# Side-chain swaps in a minibinder against a cupin domain

A tyrosine sits on an exposed strand of the target, the Cupin type-2 domain-containing protein from Faecalibacillus intestinalis. A 94-residue minibinder pairs its third strand with that edge and lays two helices against the neighbouring sheet. All structures and binding effects here are computed, not measured.

Target: MFETEDEDLKYTLKWLVPNSQKNDMEPIIITLQPGGQYKEDKPHEGEEFGYVLTGSIFLHLGDKKNKVRKGESFYFKPRANHYISNPGKNEAKVVWVSTPPMF

Starting binder: GKYVFTKDDDNSFLTEIDDDGNITARTIFVDSDPNDEAAIEFLDKFIDLLRGAEEGGKIKVTFTDSDGNTSTVEIDAEDLIEALEAAREALKNQ

This is the structural model for those sequences.
Amino acid sequence: MFETEDEDLKYTLKWLVPNSQKNDMEPIIITLQPGGQYKEDKPHEGEEFGYVLTGSIFLHLGDKKNKVRKGESFYFKPRANHYISNPGKNEAKVVWVSTPPMF
Amino acid sequence: GKYVFTKDDDNSFLTEIDDDGNITARTIFVDSDPNDEAAIEFLDKFIDLLRGAEEGGKIKVTFTDSDGNTSTVEIDAEDLIEALEAAREALKNQ
Repeated sequence: MFETEDEDLKYTLKWLVPNSQKNDMEPIIITLQPGGQYKEDKPHEGEEFGYVLTGSIFLHLGDKKNKVRKGESFYFKPRANHYISNPGKNEAKVVWVSTPPMF
Repeated sequence: GKYVFTKDDDNSFLTEIDDDGNITARTIFVDSDPNDEAAIEFLDKFIDLLRGAEEGGKIKVTFTDSDGNTSTVEIDAEDLIEALEAAREALKNQ
């Protein structure tokens, strides 16, 4: 099953394109409950992109913090510590992809 | 809608504006150079992946657990793919 949860960080991940073909990117859908966040990742090579389906999130990259709202997208090279968070009162849902796959 | 490309010191933004002048979408390129070939190649690959997985503007994925129970996730991909295509074109034109 291509789904995981984290009760402490308050997120659920679902793999959007789970197949055996060799892809160099694997998009996910992450659902962040209010106050939730994804785990903080260390710097790595590659690129990341996200699209907010519902709610709003903050994208953290190093000491930079950018709010991304429903219907908006973000792109970055993960050359610093990074994660997304939902400090709001409503659930947030994001299509998020990394190349190479890092989730 | 119309697409406008703007920058500040840290970020580049691609903004979609509807016929009424309202902002309807925005892509934030964090610390991204507008001439970044890697970003264009990334967007091409992601668009291709989504186009191969979508049907009628939607992506449907069925998950089956070890007990044989199934669940389906359905995503409206049309707005996402349009945002990706706009971002790609904006980067190519900078």

Each trial swaps binder residues in the baseline, the best design so far.

## Trial 1: F46->Q + I75->V

The F46->Q + I75->V variant is predicted to bind far less avidly than the baseline, and no reliable complex emerges. In the baseline, F46 on helix 1 covers target M25, P27, F49 and V97, while I75 on strand 5 meets target L16, I29 and L53. Both swaps plausibly weaken this hydrophobic cover.

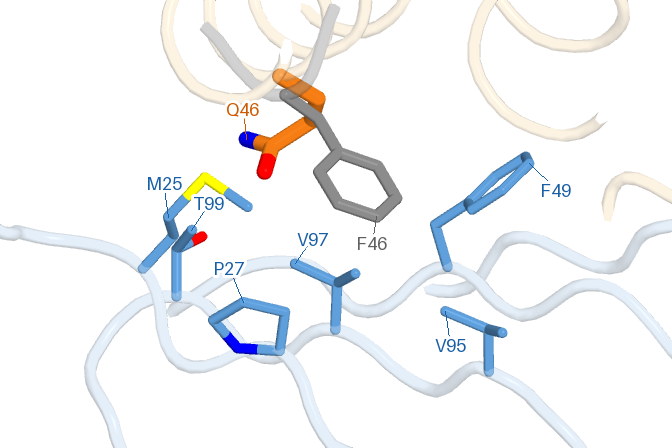
F46->Q near target M25, P27, F49 and V97, with the old side chain gray, the new one orange and target residues blue. Each close-up shows one of several predicted models, with close polar atoms joined by dashes; only those that persist from model to model count as bonds in the text.

## Trial 2: D36->E + A39->D + D79->F + L84->A

Following these swaps, the predicted complex is about equally stable, so the baseline stays. Loop residue 36 trades its salt bridge from target K77 to R79. D39 leaves target Y75 for a backbone hydrogen bond with E47, despite their like charges. On helix 2, F79 grazes target Y51 and A84 still reaches F49. Gains and losses may cancel.

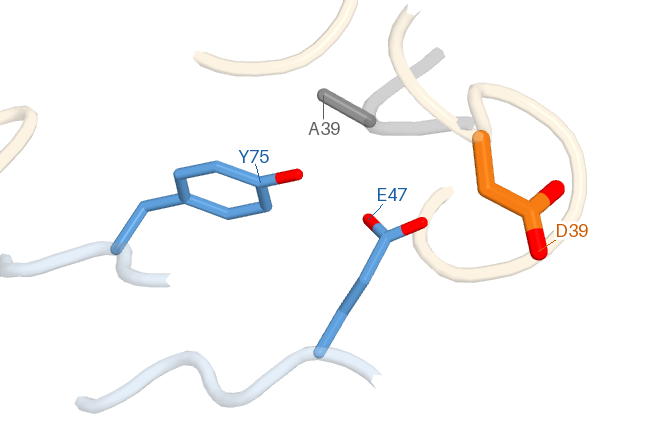
A39->D beside target E47 and Y75.

## Trial 3: T27->L + F42->Y + K45->R

After T27->L + F42->Y + K45->R, the binder is predicted to bind more loosely. L27 on strand 3 adds target F49 and F74, while Y42 and R45 on helix 1 keep their partners. The contacts offer little explanation, though the new hydroxyl may be awkward to bury.

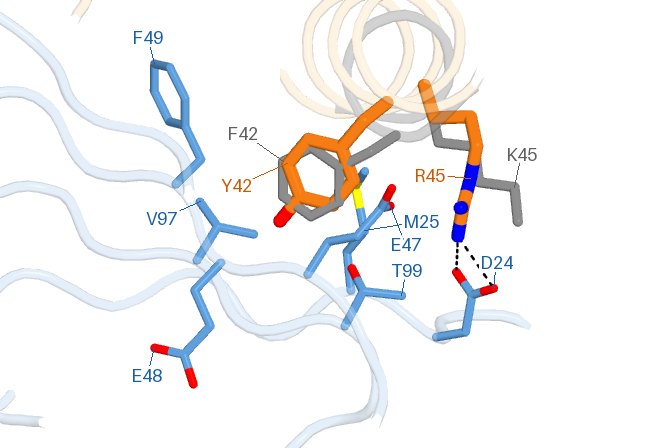
F42->Y and K45->R near target D24, M25, E47 and F49.

## Trial 4: D10->S + L50->Q + A53->V

With these swaps, engagement is expected to be severely impaired; the binder finds no dependable placement. Loop residue D10 normally rests on target K64, while on helix 1, L50 skims target L16 and A53 meets V17. Losing the acid or making position 50 polar could each be responsible.

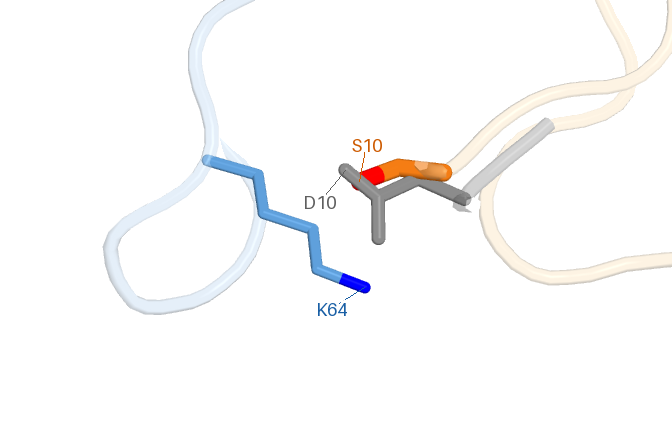
D10->S beside target K64.

## Trial 5: R26->T + L49->Q + L84->Q

Predicted binding after R26->T + L49->Q + L84->Q deteriorates sharply, leaving the pose uncertain. The swaps remove a strand 3 salt bridge to target E72 and put polar amides where leucines cover target V17, P27 and F49. Their separate costs are unknown.

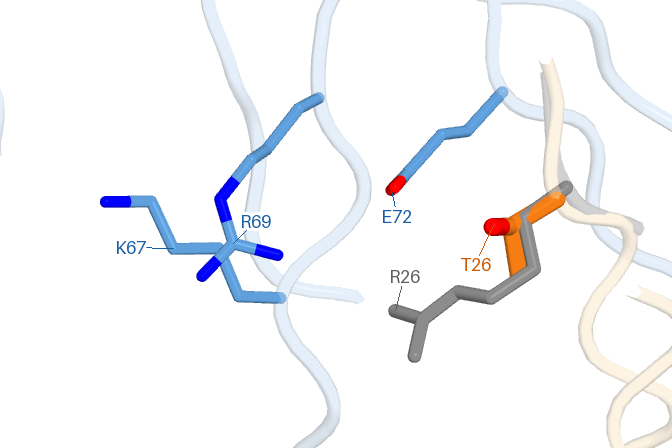
R26->T near target K67, R69 and E72.

## Trial 6: R26->N + I28->L

The R26->N + I28->L variant is expected to bind less avidly than the baseline. Strand pairing with target S73 and Y75 survives, and L28 adds target N66 and F74. N26 escapes the like charge of target R69 but has a hydrogen bond to E72 in place of the salt bridge. That exchange may cost, as may leucine's lower strand preference.

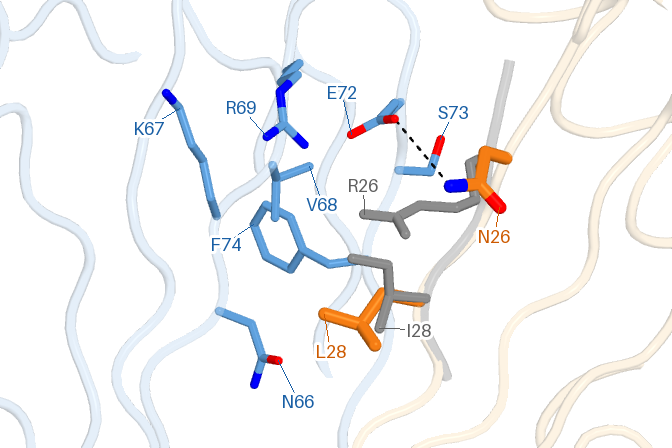
R26->N and I28->L near target N66, R69, E72, S73 and F74.

## Trial 7: F29->K + D65->S

Following F29->K + D65->S, the predicted complex is much less stable, with no trustworthy arrangement. D65 on strand 4 has no lasting target partner, so suspicion falls on strand 3, where lysine replaces a ring lying against target Y75.

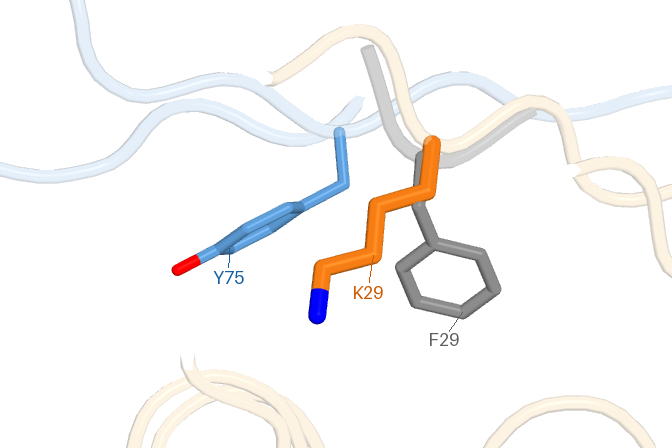
F29->K beside target Y75.

## Trial 8: D31->R + K45->S

After D31->R + K45->S, the binder is expected to bind more loosely. Loop residue 31 gives up its salt bridge with target K64 for one with D63 and contact with L61. S45 loses the bridge to target D24 and only brushes M25. The new pairing apparently cannot repay these losses.

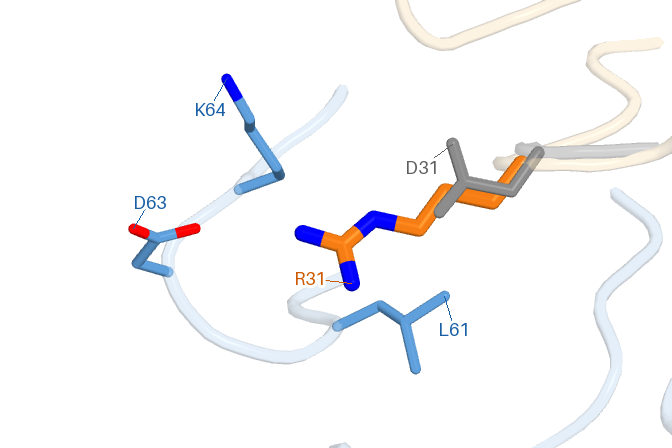
D31->R near target L61, D63 and K64.

## Trial 9: D10->N + T27->Y + L50->W + T64->S

If the binder takes on these swaps, its modelled engagement is badly impaired, and no convincing pose remains. D10 loses its charge beside target K64, and large rings replace T27 by target S73 and L50 by target L16. Crowding is plausible. T64 on strand 4 has no regular contact to lose.

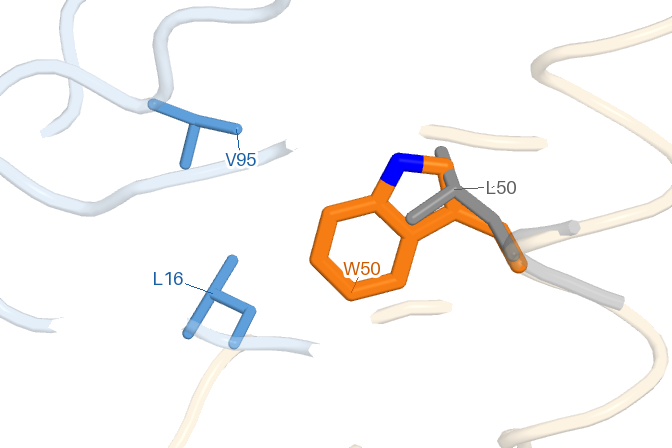
L50->W near target L16 and V95.

## Trial 10: N22->K + V30->L + A53->I + D79->E

Predicted binding after these swaps improves, and this becomes the baseline. L30 on strand 3 keeps target L59 and L61 and the backbone bond to Y75; I53 keeps target V17. Neither K22 nor E79 holds a target contact. The larger aliphatic groups may fill space better, but no swap is isolated.

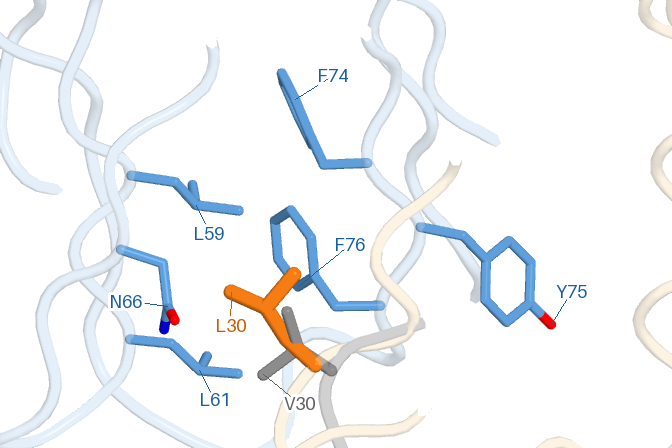
V30->L near target L59, L61 and Y75.

## Trial 11: A25->H + I75->K

The A25->H + I75->K variant is predicted to bind far less avidly than the baseline, and its placement is unresolved. A25 on strand 3 has no persistent partner, but I75 lies against target L16 and I29, where a charge is probably costly to bury.

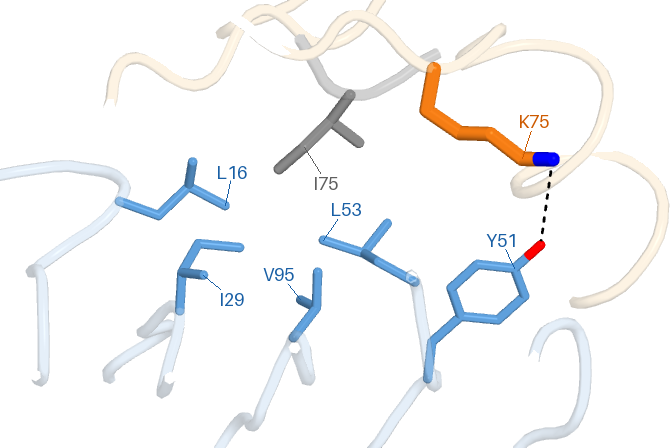
I75->K near target L16, I29 and L53.

## Trial 12: L43->F + V73->E

Following L43->F + V73->E, the predicted complex is more stable, and both swaps enter the baseline. F43 on helix 1 reaches target Y75 as well as F49. On strand 5, valine merely touches target K93, whereas E73 forms salt bridges with K14 and K93 and rests on I29. Aromatic packing and charge matching could both contribute.

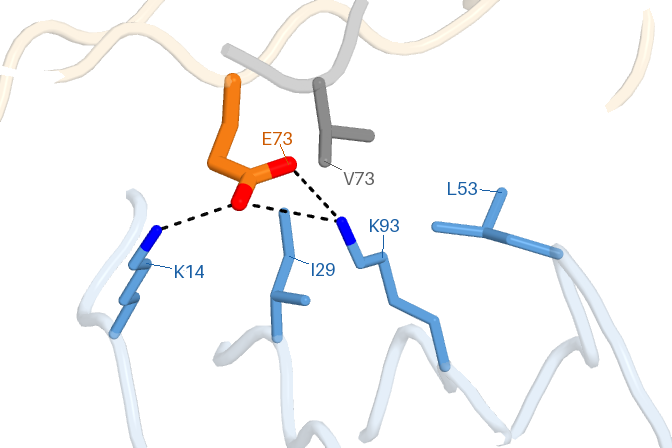
V73->E near target K14, I29 and K93.

## Trial 13: L30->F + F63->Y

After L30->F + F63->Y, the binder is predicted to bind about as before, and the baseline stays. F30 extends to target N66 and F76. Y63 on strand 4 adds target F2 and a hydrogen bond to the W15 backbone. These extra contacts bring no evident predicted gain.

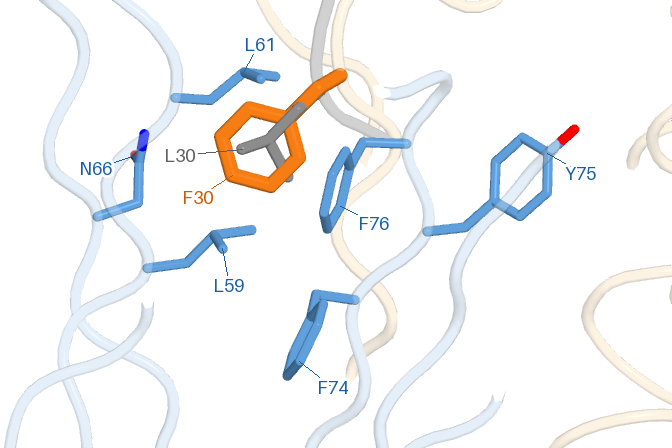
L30->F near target L59, L61, N66 and F76.

## Trial 14: D33->M + F42->D

With D33->M + F42->D, engagement is expected to be greatly impaired, with no credible pose. Loop residue D33 holds no target contact, but F42 spans target M25, E47, F49, Y75, V97 and T99. Aspartate would uncover this largely hydrophobic patch and could repel E47.

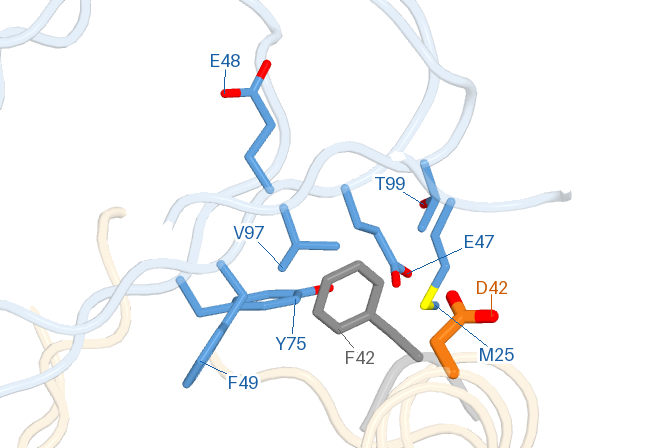
F42->D near target M25, E47, F49 and Y75.

## Trial 15: A25->F + L84->E

Predicted binding after A25->F + L84->E deteriorates markedly. F25 only grazes target G71 and S73, E84 sits against target F49, and binder F46 loses target P27. An acid on an aromatic face is a plausible cost, though the added bulk at 25 may matter too.

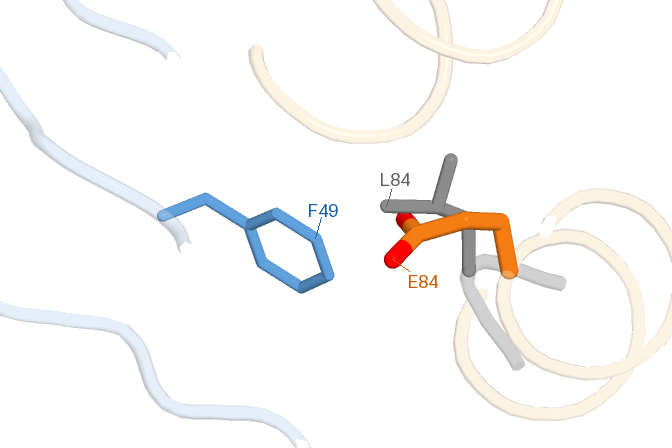
L84->E beside target F49.

## Trial 16: N11->D + T64->K + L84->A

The N11->D + T64->K + L84->A variant is predicted to bind more avidly than the baseline and replaces it. Loop residue 11 exchanges a hydrogen bond to target N66 for a salt bridge with target K64, which binder D10 releases. The binder's new K64 skims target M1 and E3. A84 withdraws from target F49, suggesting that contact is dispensable.

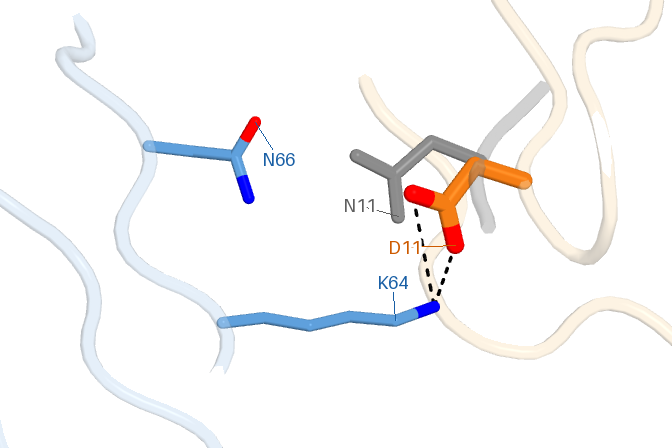
N11->D near target K64 and N66.

## Trial 17: D8->L + E89->D

Following D8->L + E89->D, the predicted complex is more stable, and both swaps are kept. Neither position, on strand 1 and helix 2, steadily touches the target, so any effect is probably indirect. Binder D9 gains a salt bridge and S12 a hydrogen bond to target K64, while a few contacts elsewhere lapse.

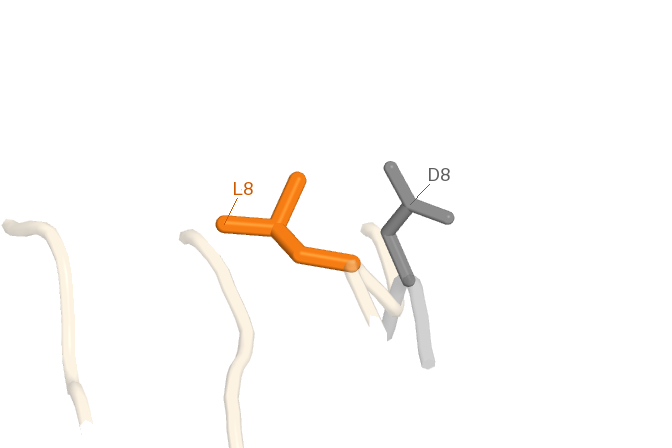
D8->L, with no target residue close enough to draw.

## Trial 18: L30->W + D36->Q + A38->H + F46->V

After these swaps, the binder is predicted to bind much more loosely. W30 spreads onto target K64, K65, N66 and F76, while binder D9 and S12 let go of target K64. Q36 loses the bridge to target K77, and V46 no longer reaches target V97. A new hydrogen bond from H38 on helix 1 to target E47 apparently cannot compensate.

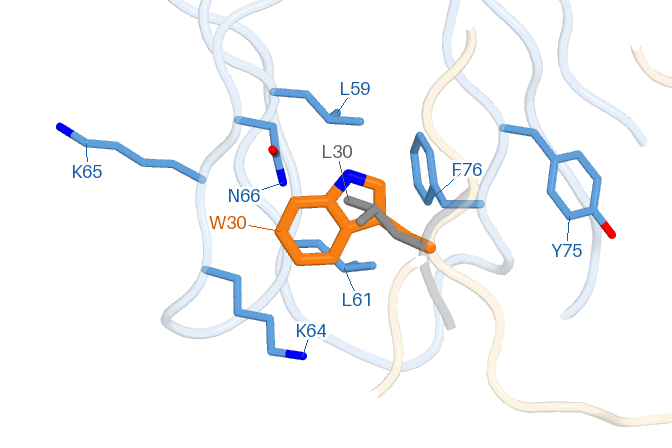
L30->W near target L59, L61, K64 and F76.

## What the predictions favor

The best design comes from trial 17 and carries the swaps of trials 10, 12, 16 and 17. It has a confidently modelled interface and is predicted to bind far better than the start.

Final binder: GKYVFTKLDDDSFLTEIDDDGKITARTIFLDSDPNDEAAIEFFDKFIDLLRGIEEGGKIKVTFKDSDGNTSTEEIDAEELIEAAEAARDALKNQ

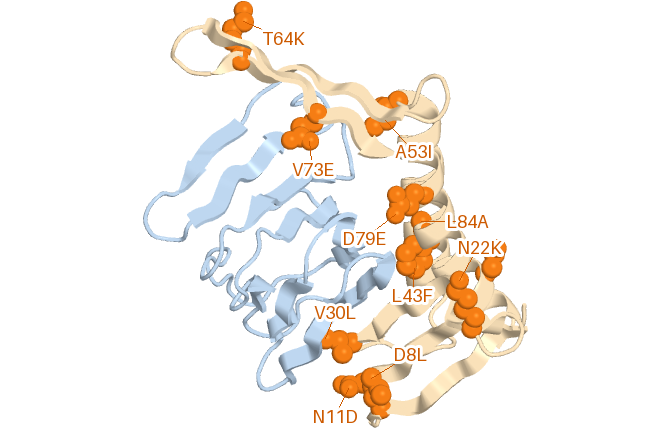
The whole final complex, target pale blue and binder pale orange, with side chains that differ from the start as orange spheres.

Because swaps come in groups, single-position preferences are inferences. The predictions favor backbone pairing of binder residues 26, 28 and 30 with target S73 and Y75, with F29 against Y75 and leucine or phenylalanine at 30. They favor phenylalanines at binder 42, 43 and 46 over the patch around target F49, and aliphatic groups at 49, 53 and 75 facing target P27, V17, L16 and I29.

Around the rim, they favor matched charges: binder acids at 9, 11 and 31 for target K64, at 36 for K77 and at 73 for K14 and K93, with binder R26 and K45 facing target E72 and D24. They disfavor polar or charged groups on the hydrophobic patches, smaller side chains at 42 or 46, and giving up salt bridges without replacement. Extra contacts alone do not ensure tighter predicted binding.